# Side-chain substitutions in a minibinder against archaeal GlmU

The target was the archaeal bifunctional protein GlmU, or possibly one domain of it: MAFFKDPTAIVESKKIGEGTKIWHFVHVRDGAEIGCDCVIGKSVYIDADVVIGDRVKIQNFVSVYKGVQIEDDVFIGPSVTFTNDLYPRAGSWDTCKIIPTIVKRGASIGANSTVVCGVTIEEYAMIGAGSVVTRDVPPLTLVYGNPAKVQGRVERDGVKV

The starting design was an 85-residue helical minibinder: GEEAVAYYLALLEEKLAILAELAEEAEASGYDPEDKDAAIDMALDVITVIYDLKDANNGEDEELAERLEEMKYALMRFMKFVDAQ

Modelled complex:
Amino acid sequence: MAFFKDPTAIVESKKIGEGTKIWHFVHVRDGAEIGCDCVIGKSVYIDADVVIGDRVKIQNFVSVYKGVQIEDDVFIGPSVTFTNDLYPRAGSWDTCKIIPTIVKRGASIGANSTVVCGVTIEEYAMIGAGSVVTRDVPPLTLVYGNPAKVQGRVERDGVKV
Amino acid sequence: GEEAVAYYLALLEEKLAILAELAEEAEASGYDPEDKDAAIDMALDVITVIYDLKDANNGEDEELAERLEEMKYALMRFMKFVDAQ
């Protein structure tokens, strides 16, 4: 077994990297890819065809919907919400309305934040807890608030400059 | 509005001039830590003004909006380049 899976998790994907740990009640859809040495917290949902890099930590109660890409070394705090349809309607099943979101290497997203689809969170950016991200976040930048605004700069280790 | 756009355009021009000087100083010093920090800080400050300017423009001048987007990406690349030095 190349990765750990709690018995309560449903892992349909066959592309899970070595050293990854998948905890209670996680659902990983078929076609999803998860790299090596990740930690996937309790009750996380990972949609079909989502690609997650190496050494990613996704805390409890996060849904990673189709259209979201997560690069290496990303941290996603508990209860973070990604959207993937800017103008959703209950009667629409058209996947061409999915607008992508990219979370680049080393970025951190604080607990209970919302990331509105169509943004890029650049390398080592930091999103403060409880934020609503509606715009691209520059590299090495701290943002927070609703809507999230630039608050300062951070180092690669997360220390505010 | 039109008055806010003019204000932020002037501010953008002023900060770009300062950034150019800080970028030259960083290169001349071989990217000394203090010079790197100053250049990156100013680049972020310019990006912040770009966001204010985009808000003031509110999509009305499409050519300006396009130029601001391009400038934003160039500034992000600059920040990553300097950080890597």

The site centred on target residues P138, P139, L140 and T141, a largely nonpolar patch bordered by basic R135 and R153 and acidic E122, E123 and D136. The binder met it with helices 2 and 3. Throughout, residues numbered 100 or above belong to the target, and all others to the binder.

All structures and outcomes were computed predictions, and none was measured experimentally. Each design was made from, and compared with, the best so far, termed the working design.

## 1. D to E at position 37

With D changed to E at position 37, the variant was predicted to perform on par with the starting design. Both acids formed a salt bridge from helix 2 to target R153. Glutamate also avoided a close approach to the like-charged E155, but without evident benefit, and D37 was retained.

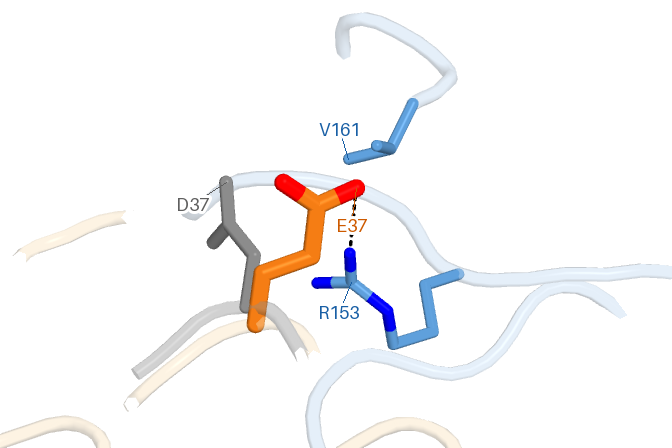
D to E at position 37 with target R153 and V161, showing the old side chain in gray, the new in orange and target residues in blue. These views use one predicted model apiece and draw its polar contacts as dashes; the text goes by what most predictions agree on, which may be fewer bonds.

## 2. Y to F at position 51

With F in place of Y at position 51, modelled binding appeared diminished. On helix 2, the tyrosine had rested against target R135 and hydrogen-bonded to the backbone of D136. Phenylalanine lacks the hydroxyl for that bond, a plausible cause, although the variant could not be placed reliably. Y51 was kept.

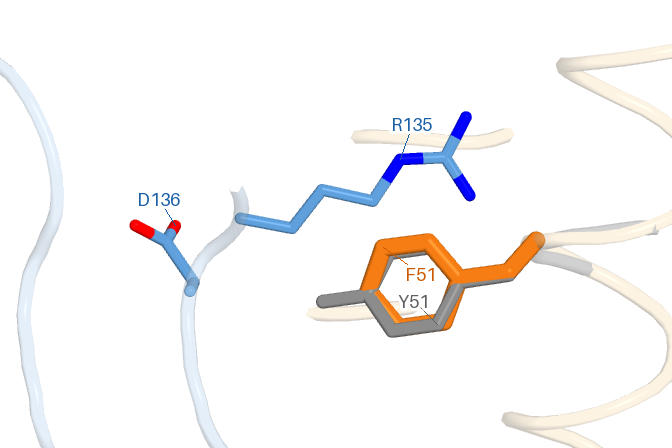
Y to F at position 51, superimposed on the earlier pose, with target R135 and D136.

## 3. D to Y at position 41

Predicted binding after substituting D to Y at position 41 was weaker. This helix 2 aspartate had formed a salt bridge with target R153, which a neutral ring cannot reproduce. The variant's placement was uncertain, so that explanation remained an inference. D41 stayed.

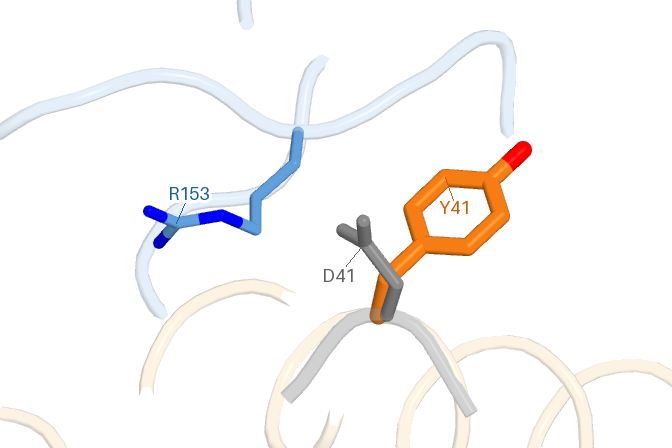
D to Y at position 41, beside target R153.

## 4. L to E at position 9 and M to I at position 76

Together, L to E at position 9 and M to I at position 76 were predicted to strengthen binding. Position 9, on helix 1, made no consistent target contact with either residue. On helix 3, methionine had lain against target E122, P138 and P139, whereas the shorter, branched isoleucine kept E122 and P139.

Binder M79 now reached P138, Y51 gained a backbone hydrogen bond to R135, and Y73 lost its hydrogen bond to D136. Neither substitution was tested alone, so the gain could not be apportioned. Both entered the working design.

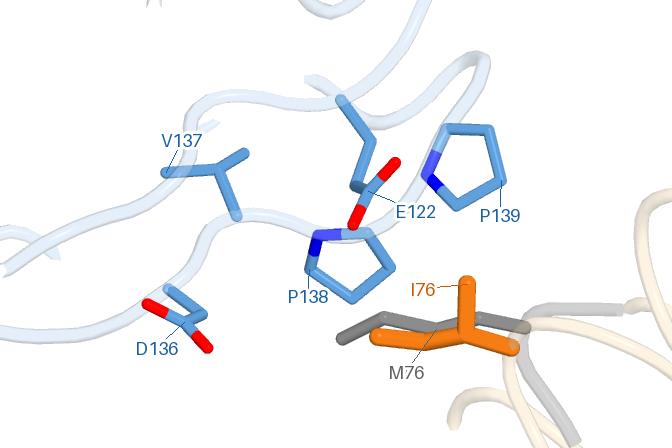
M to I at position 76, with target E122 and D136 through P139.

## 5. T to K at position 48

The variant with T to K at position 48 was predicted to perform worse than the working design. Threonine, on helix 2, had only grazed target V150. Lysine found no lasting contact, and the binder adopted a different pose, suggesting that a long, charged side chain was poorly accommodated. T48 was retained.

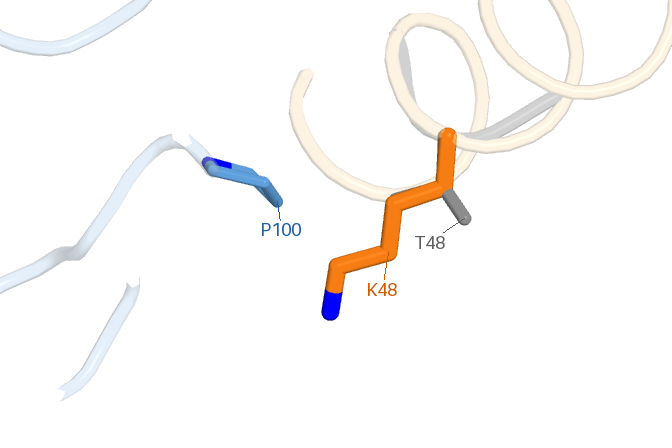
T to K at position 48, with the old binder superimposed on the new pose and target P100 drawn.

## 6. D to L at position 83

With D changed to L at position 83, computed binding appeared enhanced. On helix 3, aspartate had contacted target L140 and formed a salt bridge with R156. Leucine gave up the bridge but lay against both P139 and L140, while binder K80 lost contact with P139. Covering this nonpolar surface probably outweighed the ion pair, and L83 was carried forward.

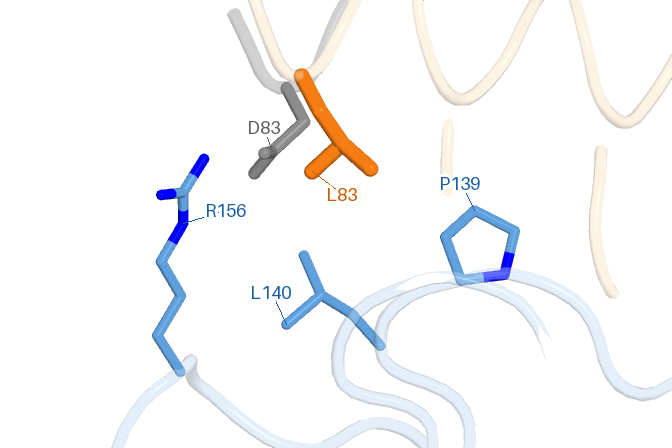
D to L at position 83, with target P139, L140 and R156.

## 7. I to A at position 76 and L to Y at position 83

After I to A at position 76 and L to Y at position 83, predicted binding was much weaker. Isoleucine had sat against target E122, whereas alanine only brushed E122 and P139. Tyrosine kept L140 but lost P139. Binder K80 regained P139, and Y51 lost its backbone hydrogen bond to R135. A poorer fit along helix 3 was a likely cause, although the substitutions could not be separated. Both were discarded.

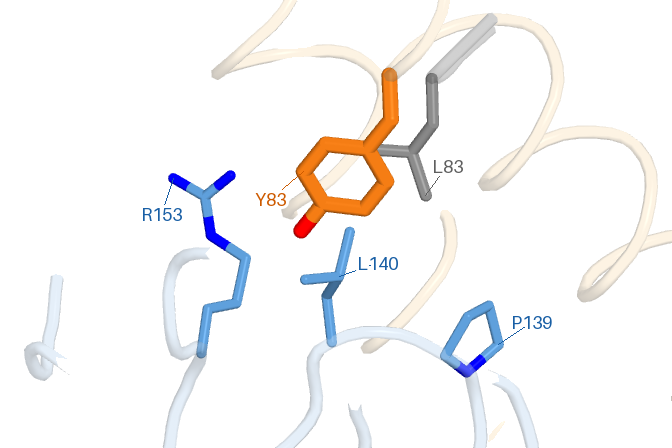
L to Y at position 83, with target P139, L140 and R153.

## 8. I to H at position 40

Substituting I to H at position 40 was predicted to weaken binding greatly. The helix 2 isoleucine had leaned on target R153, whose side chain offers a hydrocarbon stem as well as a charge. A polar ring may suit that surface poorly, but no dependable arrangement emerged to confirm this. Histidine was not adopted.

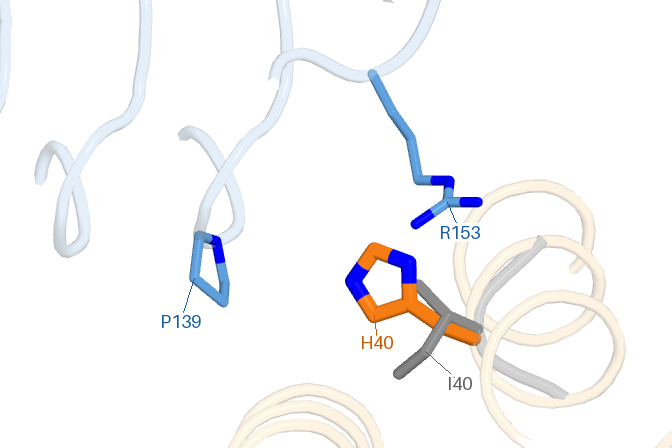
I to H at position 40, superimposed on the earlier pose, with target P139 and R153.

## 9. Y to G at position 51

The variant with Y to G at position 51 performed worse than the working design in the predictions. Tyrosine had rested on target R135 and hydrogen-bonded to both R135 and D136, whereas glycine scarcely reached R135. A new salt bridge from binder D52 to R135 and renewed contact between K80 and P139 apparently did not compensate. As with phenylalanine, the hydroxyl was missing, and glycine may also have loosened the helix. Y51 stayed.

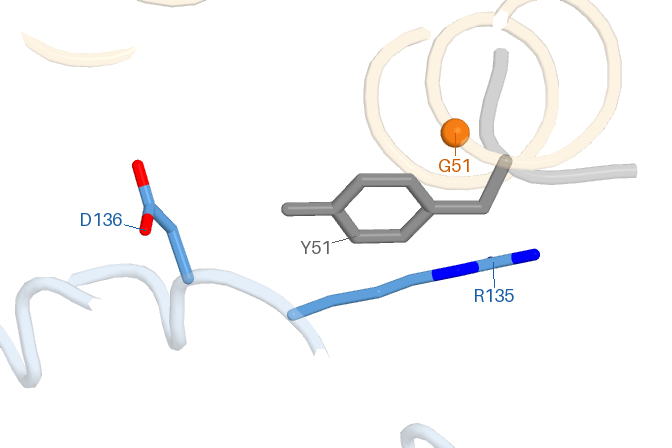
Y to G at position 51, with target R135 and D136.

## 10. I to V at position 40 and K to F at position 80

In the presence of I to V at position 40 and K to F at position 80, modelled binding appeared sharply diminished. The smaller valine made only marginal contact with target R153. Phenylalanine exchanged lysine's salt bridges to E122 and E123 for contact with E123, Y124, P139, L140 and R156.

The pose shifted: binder L44 moved from P138 and T141 to P139, and Y51 settled against D136 and V137 while losing its backbone hydrogen bond to R135. The ring's broad contact seemingly could not offset these losses, though neither substitution could be blamed alone. Neither was kept.

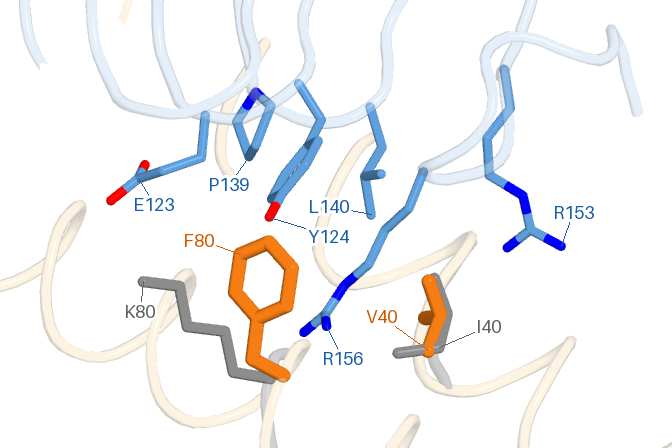
K to F at position 80 and I to V at position 40, with the old binder superimposed on the new pose beside target E123, Y124, P139, L140, R153 and R156.

## 11. M to L at position 79 and K to E at position 80

Computed binding after M to L at position 79 and K to E at position 80 was far weaker. Leucine only skimmed target P138 and P139, which methionine had covered. Glutamate removed a like-charge pairing with K104, but forfeited the bridges to E122 and E123 and put negative charge beside E122. Binder L44 also lost contact with T141, and K72 no longer nestled against D136. Charge reversal and looser packing may both have contributed, and the pair was rejected.

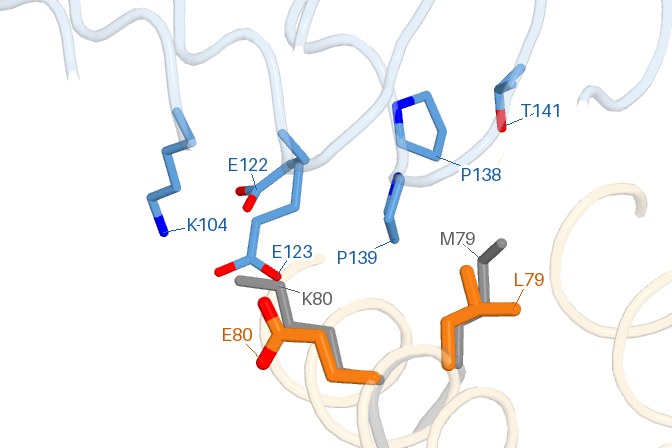
K to E at position 80 and M to L at position 79, with target K104, E122, E123, P138, P139 and T141.

## 12. D to I at position 41

Substituting D to I at position 41 was predicted to weaken binding severely. The variant could not be positioned with confidence, but isoleucine, like tyrosine, removed the charge that paired with target R153. Both results suggested a need for an acid here, and D41 remained.

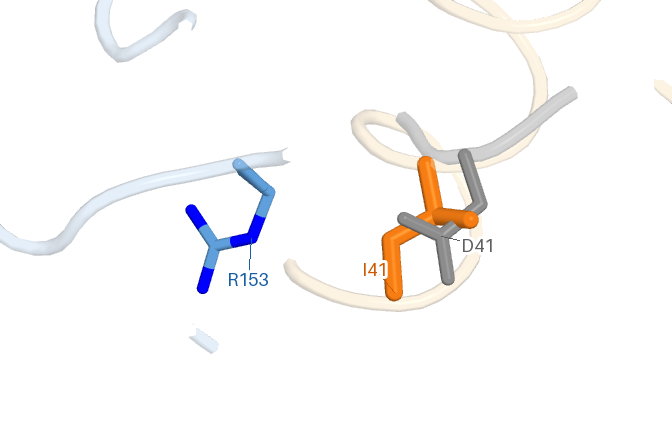
D to I at position 41, beside target R153.

## 13. T to Y at position 48

The variant with T to Y at position 48 was predicted to perform far worse than the working design. Threonine lay just within reach of target V150, and the tyrosine variant gave no trustworthy arrangement. Together with the lysine result, this hinted at limited room, although the contacts did not establish it. T48 was kept.

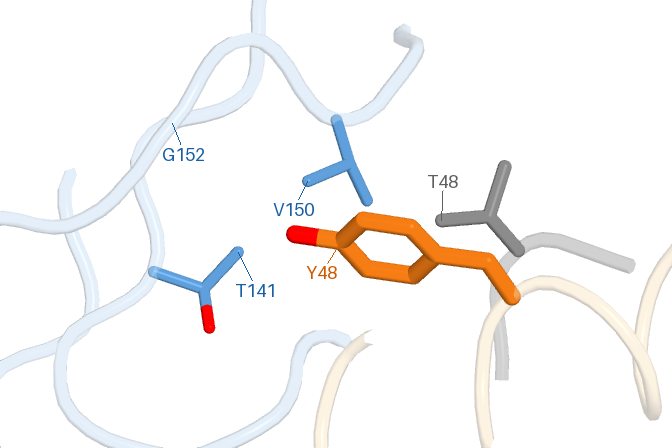
T to Y at position 48, with target T141, V150 and G152.

## 14. I to L at position 40

With I changed to L at position 40, predicted binding appeared enhanced. Both isomers lay against target R153, while binder Y51 lost its backbone hydrogen bond to R135 and M79 lost contact with P139. The contacts therefore did not explain the gain, although leucine's shape or greater helix propensity may have helped. L40 joined the working design.

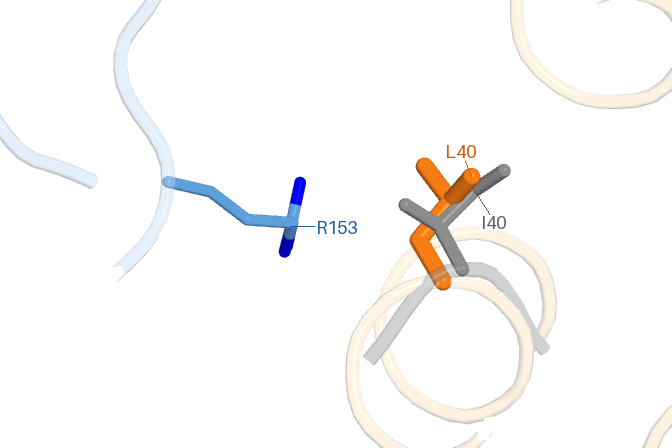
I to L at position 40, beside target R153.

## 15. A to E at position 84

Predicted binding after A to E at position 84 was about the same. Neither residue, near the end of helix 3, consistently touched the target. Binder Y51 recovered its backbone hydrogen bond to R135 without evident benefit, and A84 was retained.

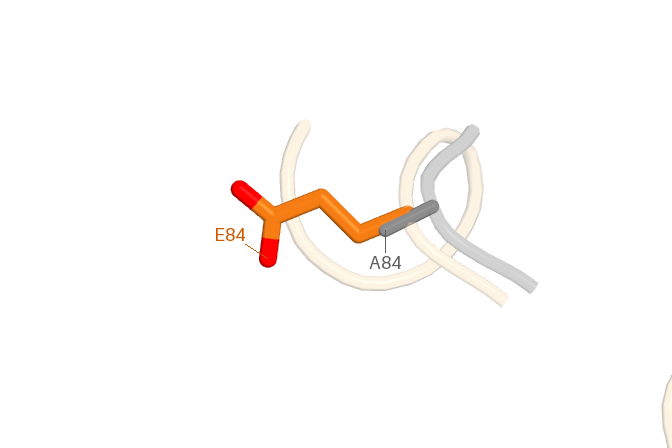
A to E at position 84, with no target residue close enough to draw.

## The final design and what the target favors

The best design carried E9, L40, I76 and L83, and was predicted to bind far better than the starting design, with a confidently modelled interface: GEEAVAYYEALLEEKLAILAELAEEAEASGYDPEDKDAALDMALDVITVIYDLKDANNGEDEELAERLEEMKYALIRFMKFVLAQ

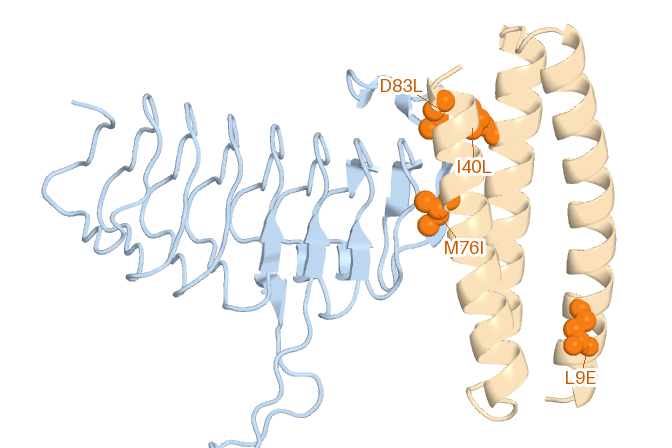
The final complex, with the target pale blue, the binder pale orange and side chains that differ from the start as orange spheres.

On helix 2, the predictions favor surrounding target R153 with aspartate at binder position 41, either acid at 37 and leucine at 40. They also favor tyrosine at 51, offering a ring to R135 and a hydroxyl to the backbone of D136. Binder L44 and I47 covered P138, while D55 and, on helix 3, K72 paired with R135 and D136 respectively, although none of these was varied.

On helix 3, the predictions favor leucine at 83 over target P139 and L140. Paired substitutions gave less direct support for isoleucine at 76, methionine at 79 and a positive residue at 80 facing E122 and E123. The predictions argue against uncharged replacements at 41, histidine at 40, large side chains at 48 and loss of the tyrosine hydroxyl at 51.